# Variants of a nanobody against a CHY-type domain

The target is a CHY-type domain-containing protein from Actinomycetes.

Target sequence: MADPLIGGVGCPHWSTSRDIVAIRFHCCGRTYPCLHCHDEAEGHRIVTWPRALFDTGDAVLCRACGHWMTVQAYLDSGSCCPGCAASFNPGCSRHAHLYFDVDGV

Starting nanobody sequence: EVQLVESGGGLVQAGGSLRLSCAASGFTSDNYLGYWYRQAPGKQRVVVASITSNGRAYYSNSVKGRFTISRDNAKNTVYLQMNSLKPEDTAVYYCARIVYGRYEYIRHWGQGTQVTVSS

Predicted complex (target, then binder):
């Protein structure tokens, strides 16, 4: 069964043609297109992905093709899906700290 | 009032197995994010595994394929099954939980249990 997010763009909060990334949230394991979608659906504060888990978790979904990425693969992607080359909204990477523990040492 | 108590640590030969348990008292909600951390001598405490409220498990590269985190909500307990142990797995192992609130969360720590892997 295809993920219901695949083939769509955006959400009620963000709807540009490049809003094709969804996040599997570390706190609950559920996937949403943005933090506001998470907060409307869940009754808890976001807990970011810890750095120790960046290389192993399937945390980021490309909705254009269904490719799942680890956190590190997403951060290294240059705003392009490594599976299908679709462009992500580069503004999504500026919000990475809301989902992942990317704050510097 | 929440207390986390680790058990199951000890001395084991390389290649062996141990199962750690982390039982909670004073709290019965299943809505938490569970962790196992370890701290080797002279090193920082680091996450080795996590398990979400819906049962998704994640592992650091150093333990993936050898360790399994699980939870038994009826017993309010989180486990770490450690297989194929190596001397570099020697550390104090801590369980931790993040219990969610609407506007904040509380992190609870266990006291730690020593795991020593001899060559």
């Amino acid at each position: 069964m295809a993920d219901p997010l695949i083939g769509g763009v955006g959400c009620p909060h963000w709807s540009t043609s490049r809003d094709i990334v969804a996040i599997r949230f570390h706190c609950c394991g559920r996937t949403y297109p943005c933090l506001h979608c998470h907060d409307e659906a869940e009754g808890h504060r976001i807990v970011t992905w810890p750095r120790a888990l960046f290389d192993t978790g399937d945390a980021v979904l490309c909705r254009a093709c269904g490719h799942w990425m680890t956190v590190q693969a997403y951060l290294d992607s240059g705003s392009c899906c490594p599976g299908c080359a679709a462009s992500f909204n580069p503004g999504c990477s500026r919000h990475a700290h809301l989902y992942f523990d990317v704050d510097g040492v | 009032e929440v207390q986390l108590v680790e058990s199951g640590g000890g001395l084991v030969q390389a290649g062996g197995s141990l199962r750690l348990s982390c039982a909670a008292s004073g709290f019965t909600s299943d809505n938490y994010l569970g962790y196992w951390y370890r701290q080797a001598p002279g090193k920082q405490r680091v996450v080795v595994a996590s398990i979400t409220s819906n049962g998704r498990a994640y592992y650091s590269n150093s333990v993936k394929g050898r360790f399994t985190i699980s939870r038994d909500n009826a017993k309010n307990t989180v486990y770490l099954q450690m297989n194929s142990l190596k001397p570099e797995d020697t550390a104090v192992y801590y369980c931790a939980r993040i219990v969610y609130g609407r506007y904040e969360y509380i992190r609870h720590w266990g006291q730690g249990t020593q795991v020593t892997v001899s060559s």

All structures and binding outcomes here are computed, and none has been measured.

## The surface facing target His26 and Val47

In CDR2, p.Ser50Gly (numbered sequentially along the chain) makes predicted binding weaker than in the starting design. Binder Ser50 only grazes target His26 and Leu53, yet the glycine variant cannot be placed reliably on the target. Such light contacts do not explain the loss, though added backbone flexibility might.

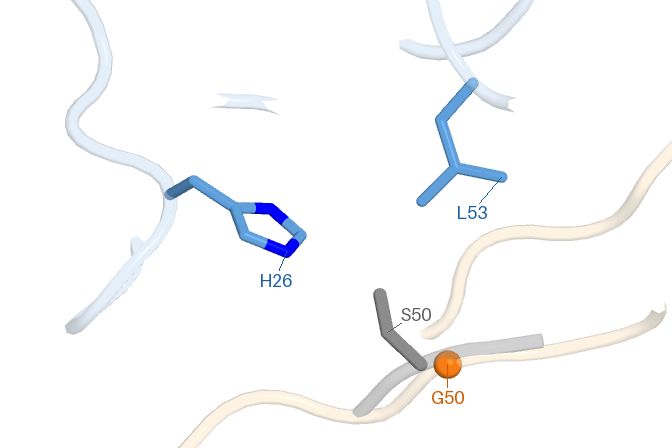
The p.Ser50Gly site, with the old side chain in gray, the new residue in orange, and target His26 and Leu53 in blue. Each close-up shows one of several predicted models, with close polar atoms joined by dashes; the description keeps to bonds found in a majority of the models.

Predicted affinity for the p.Leu33Ile variant goes down. Leu33, in CDR1, rests against target His26 and Val47, and with isoleucine there is no convincing model of the complex. Both side chains are hydrophobic and equal in size, so the position of the branch probably matters.

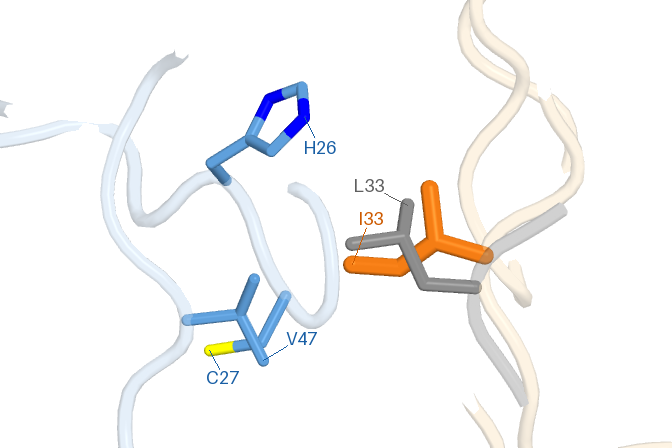
The p.Leu33Ile mutation beside target His26, Cys27 and Val47.

At the same position, p.Leu33Phe destabilizes the modelled complex. The binding geometry becomes uncertain, so we can only infer that a rigid ring fits poorly where leucine meets target His26 and Val47.

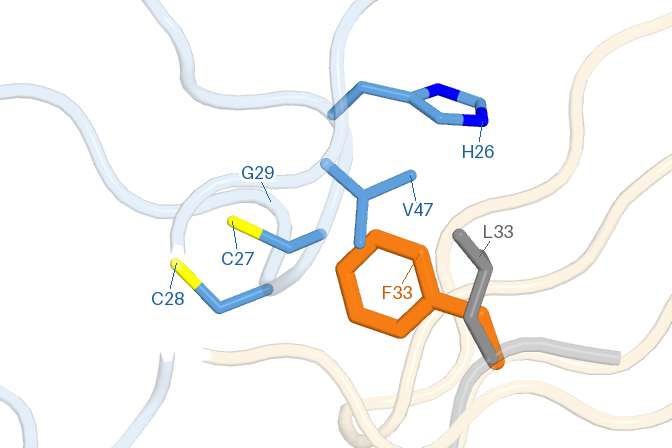
The p.Leu33Phe variant laid onto the earlier pose, with target His26, Cys27, Cys28, Gly29 and Val47.

## CDR3 and CDR2 along the target's loops

The CDR3 mutation p.Tyr105Lys makes little difference to predicted binding, and the starting design remains the best so far. Tyrosine lies against target Arg45 and Val47, whereas lysine only brushes target Ile46 and Val47. The aromatic packing here appears dispensable.

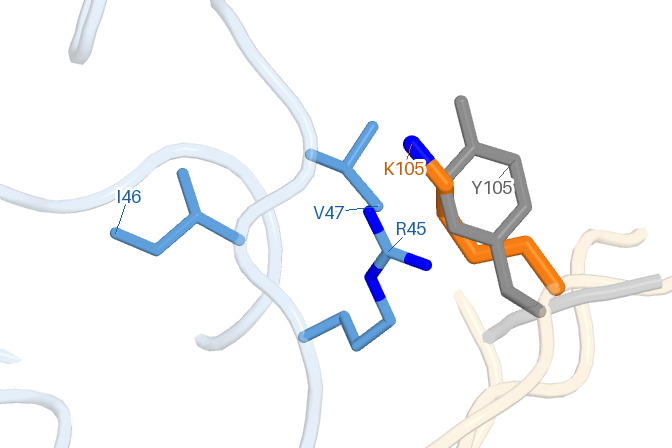
The p.Tyr105Lys mutation near target Arg45, Ile46 and Val47.

Predicted affinity falls with p.Ser50Asn. Serine's light contact with target His26 and Leu53 gives way to a complex too uncertain to interpret. Since glycine also fares worse, this position may need a side chain but have room for only a small one.

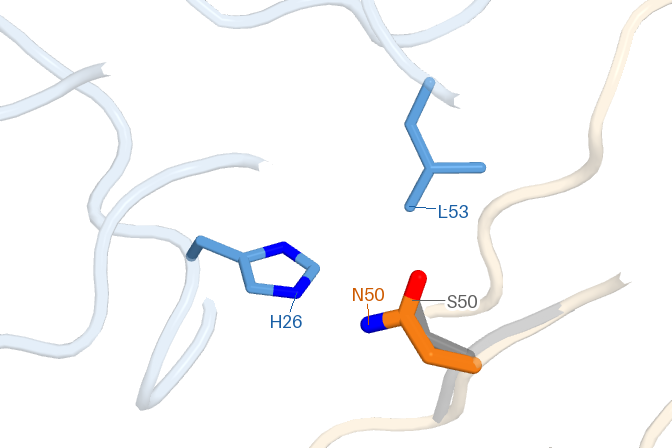
The p.Ser50Asn variant overlaid on the earlier pose, with target His26 and Leu53.

The computed outcome of p.Tyr59Thr is a less stable complex. Tyr59, in CDR2, hydrogen-bonds to target Thr56 through its backbone, and the variant has no dependable pose. Threonine offers the same backbone groups, so its beta branch may be disturbing their local geometry.

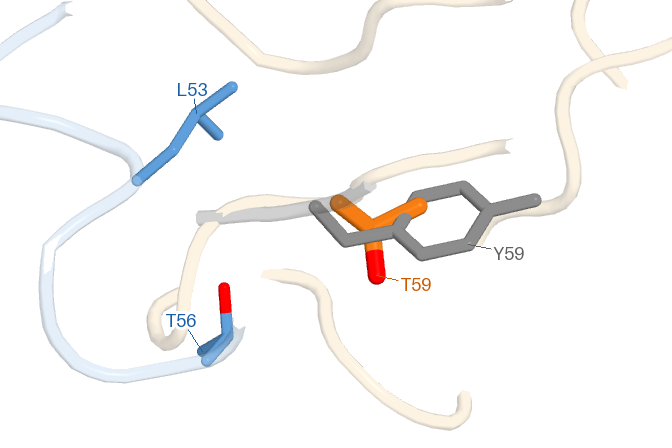
The p.Tyr59Thr variant laid onto the earlier pose, with target Leu53 and Thr56.

Back in CDR3, p.Ile98Val makes predicted binding weaker. Binder Ile98 sits against target Val47, and the shorter side chain leaves the docking uncertain. Isoleucine's extra carbon plausibly supplies the reach for that hydrophobic contact.

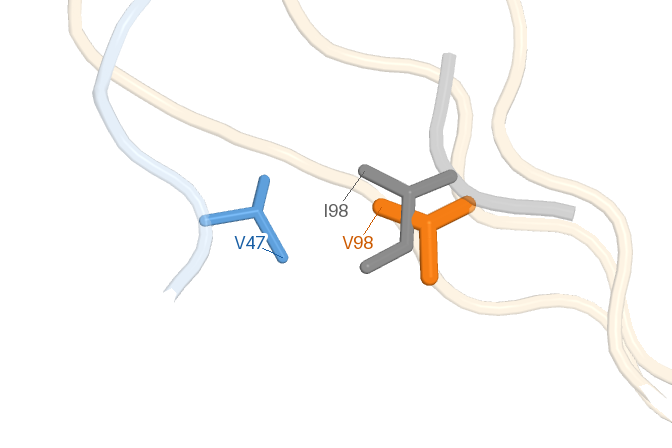
The p.Ile98Val mutation opposite target Val47.

## CDR2 near target Arg24 and Cys28

Predicted affinity for the p.Arg56Ile variant goes up, making it the best design so far. Binder Arg56 leans on target Arg24 and Gly29 and hydrogen-bonds to the Gly29 backbone, but this brings two positive charges together. Isoleucine only skims target Cys28 and Gly29, and binder Lys64 also loses its contact with target Thr56. Relief of the repulsion seems to outweigh those losses, and Ile56 is carried forward.

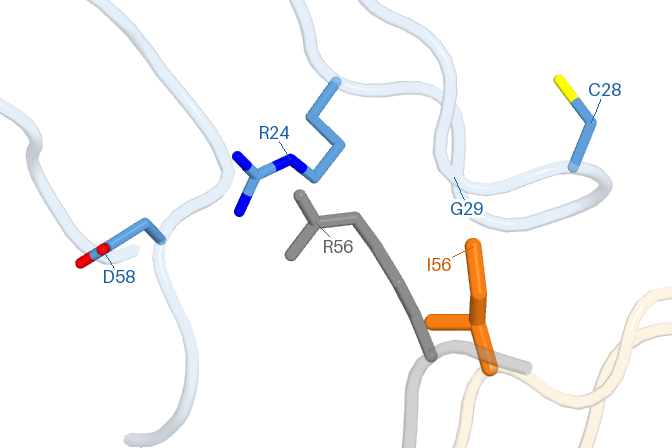
The p.Arg56Ile mutation among target Arg24, Cys28, Gly29 and Asp58.

On that background, p.Asn54Phe greatly destabilizes the predicted complex. Binder Asn54, which bonds to the target Cys28 backbone in the starting design, now makes only glancing contact with target Cys28 and Arg30. The phenylalanine variant cannot be positioned with confidence. A bulky ring may not suit this part of CDR2, though the contacts alone do not explain so large a drop.

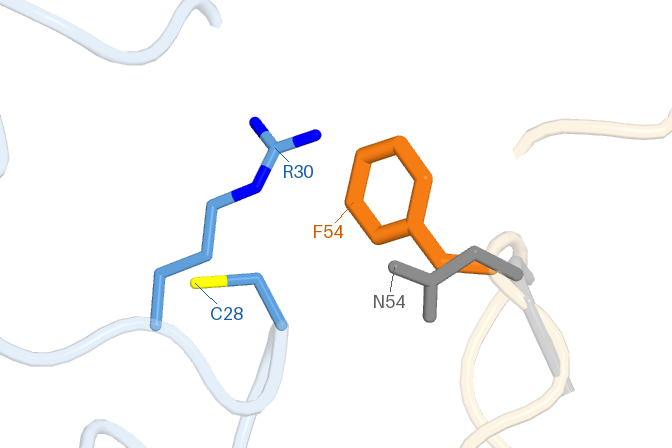
The p.Asn54Phe mutation beside target Cys28 and Arg30.

## CDR3 near target His44 and Arg45

The p.Arg102Gln mutation weakens predicted binding. Binder Arg102 lightly touches target Asp39 and the stretch from Glu42 to Arg45, while glutamine just reaches Gly43 and Arg45. The backbone hydrogen bond between binder Gly101 and target Arg45 also disappears. That lost bond, or lost attraction to the acidic residues, could account for the result.

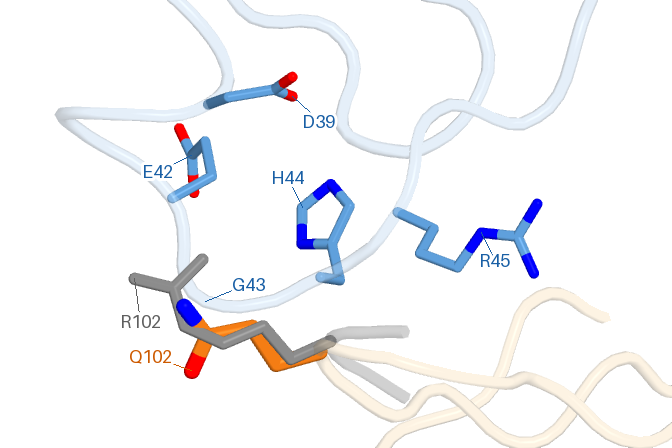
The p.Arg102Gln mutation with target Asp39, Glu42, Gly43, His44 and Arg45.

Predicted affinity for the p.Tyr100Gln variant drops. Binder Tyr100 nestles against target Cys27 and His44 and hydrogen-bonds to the Cys27 backbone. Glutamine instead contacts target His44 and Arg45, and both it and binder Tyr105 bond to the Arg45 backbone, while binder Gly101 loses its bond there. The new hydrogen bonds apparently do not repay what is given up.

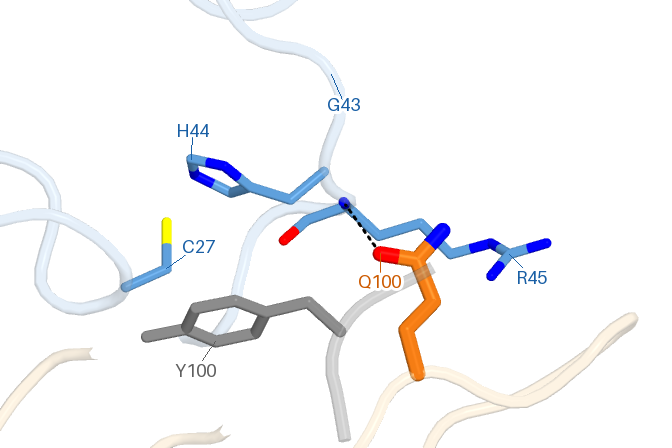
The p.Tyr100Gln mutation with target Cys27, Gly43, His44 and Arg45.

At the same position, p.Tyr100Leu stabilizes the modelled complex and joins Ile56 in the best design so far. Leucine keeps the packing against target His44 but gives up the Cys27 contacts, and binder Asn61 stops resting on target Thr56. Tyrosine's hydrogen bond is therefore not essential. The contrast with glutamine suggests that this site prefers a compact hydrophobic group that leaves the neighbouring Gly101 backbone bond intact.

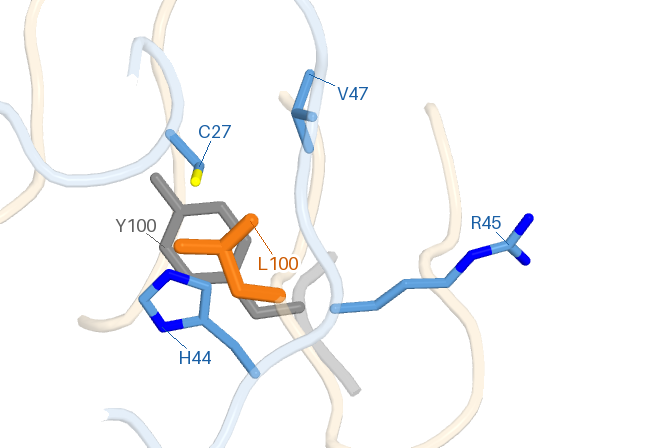
The p.Tyr100Leu mutation with target Cys27, His44, Arg45 and Val47.

## CDR contacts with the target's strand and loops

In CDR2, p.Tyr58Asp makes predicted binding stronger and is added to the best design so far. Tyrosine lies against target His26 and Trp49; aspartate keeps the Trp49 contact and forms a salt bridge with target Arg24, on a strand. Together with the result at binder position 56, this points to charge complementarity around Arg24 as the likely reason.

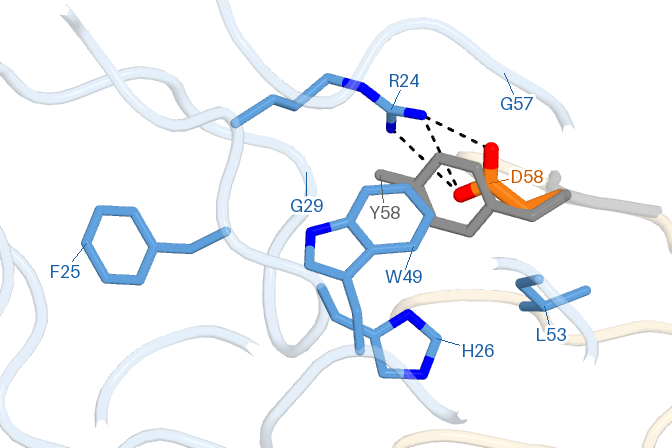
The p.Tyr58Asp mutation with nearby target residues, including Arg24, His26 and Trp49.

Predicted affinity for the p.Arg102His variant stays about the same, so arginine is retained in CDR3. In this background arginine only grazes target Gly43, His44 and Arg45, while histidine settles against Gly43. Unlike glutamine, histidine does not cost binder Gly101 its backbone bond, which may matter more than a full positive charge.

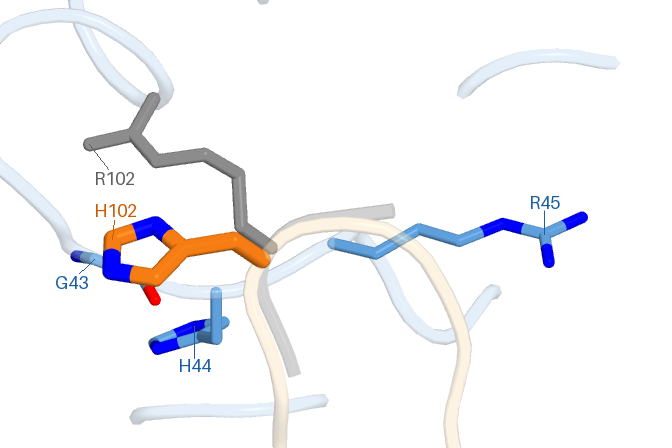
The p.Arg102His mutation near target Gly43, His44 and Arg45.

The computed outcome of p.Leu33Glu is a far less stable complex. Leucine still covers target His26 and Val47, and glutamate yields no trustworthy arrangement. The likely penalty is burying a charge at a hydrophobic contact.

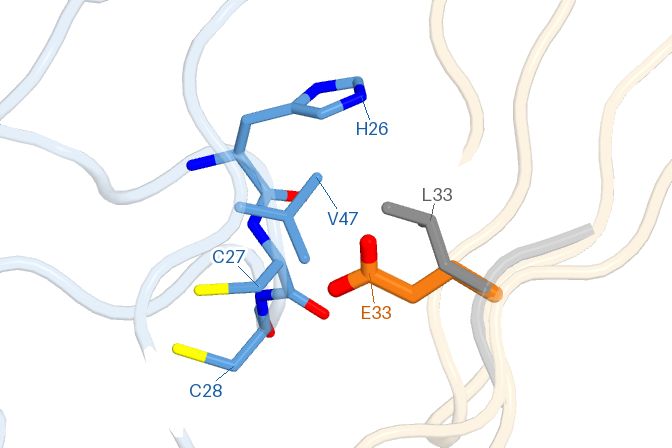
The p.Leu33Glu variant overlaid on the earlier pose, with target His26, Cys27, Cys28 and Val47.

The p.Tyr59Met mutation leaves predicted binding essentially unchanged and is not kept. Methionine makes the same backbone hydrogen bond to target Thr56 as tyrosine. The ring thus seems unnecessary, consistent with threonine's difficulty lying in its beta branch.

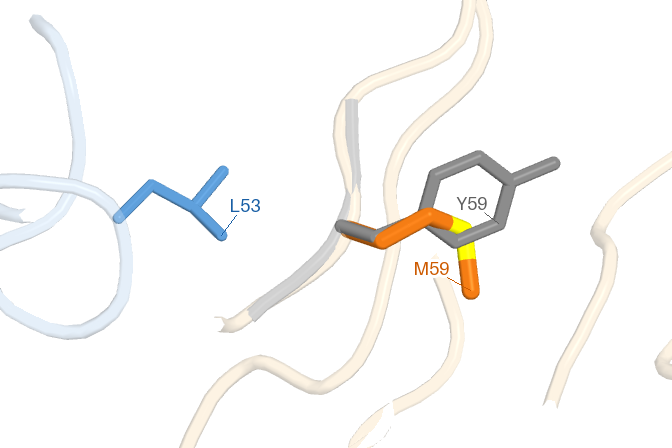
The p.Tyr59Met mutation near target Leu53.

Predicted affinity goes down with p.Leu33His, so leucine stays. Histidine sits against target His26 and Cys27, hydrogen-bonding to both backbones and to the His26 side chain, but it lacks leucine's contact with target Val47. Polar groups must shed water to form such bonds, and here they seem a poor trade for well-fitted hydrophobic packing.

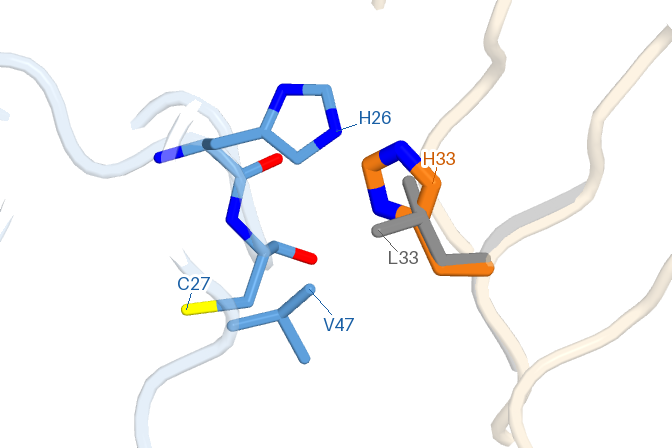
The p.Leu33His mutation beside target His26, Cys27 and Val47.

## The whole interface

The best design overall carries p.Arg56Ile, p.Tyr58Asp and p.Tyr100Leu. It is predicted to bind far better than the starting nanobody, with moderate confidence in the modelled interface.

Final sequence: EVQLVESGGGLVQAGGSLRLSCAASGFTSDNYLGYWYRQAPGKQRVVVASITSNGIADYSNSVKGRFTISRDNAKNTVYLQMNSLKPEDTAVYYCARIVLGRYEYIRHWGQGTQVTVSS

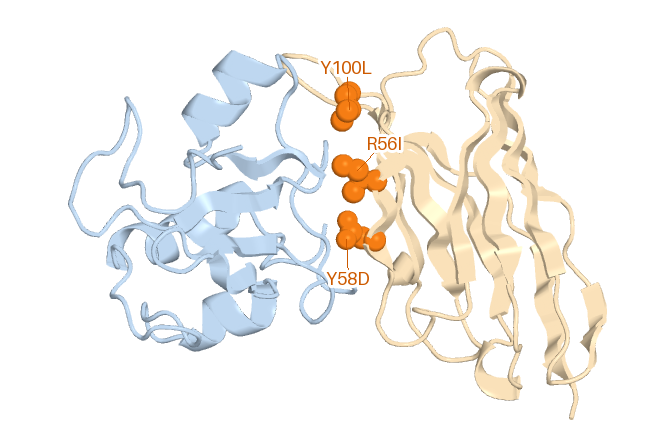
The final complex, with the target in pale blue, the binder in pale orange, and the side chains from p.Arg56Ile, p.Tyr58Asp and p.Tyr100Leu as orange spheres.

The predictions favor aliphatic side chains of the right shape: binder Leu33 against target His26 and Val47, Ile98 against target Val47, and Leu100 against target His44. Near target Arg24, they favor an acidic residue at binder position 58 and an uncharged one, such as isoleucine, at 56.

Backbone hydrogen bonds from binder Tyr59 to target Thr56 and from binder Gly101 to target Arg45 appear worth preserving. The final model also has binder Tyr35 bonding to target His26, binder Val47 against target Pro50 and Leu53, binder Thr52 against target Cys28, and binder Asn61 bonding to target Asp55 and Thr56, although no variant tests these positions.

There is some freedom in the binder, with methionine tolerated at 59, histidine at 102 and lysine at 105. Elsewhere, the predictions favor keeping Ser50 and Asn54 and avoiding positive charge beside target Arg24, threonine at 59, a shorter side chain at 98, glutamine at 100 or 102, and a differently shaped, polar or especially acidic residue at 33.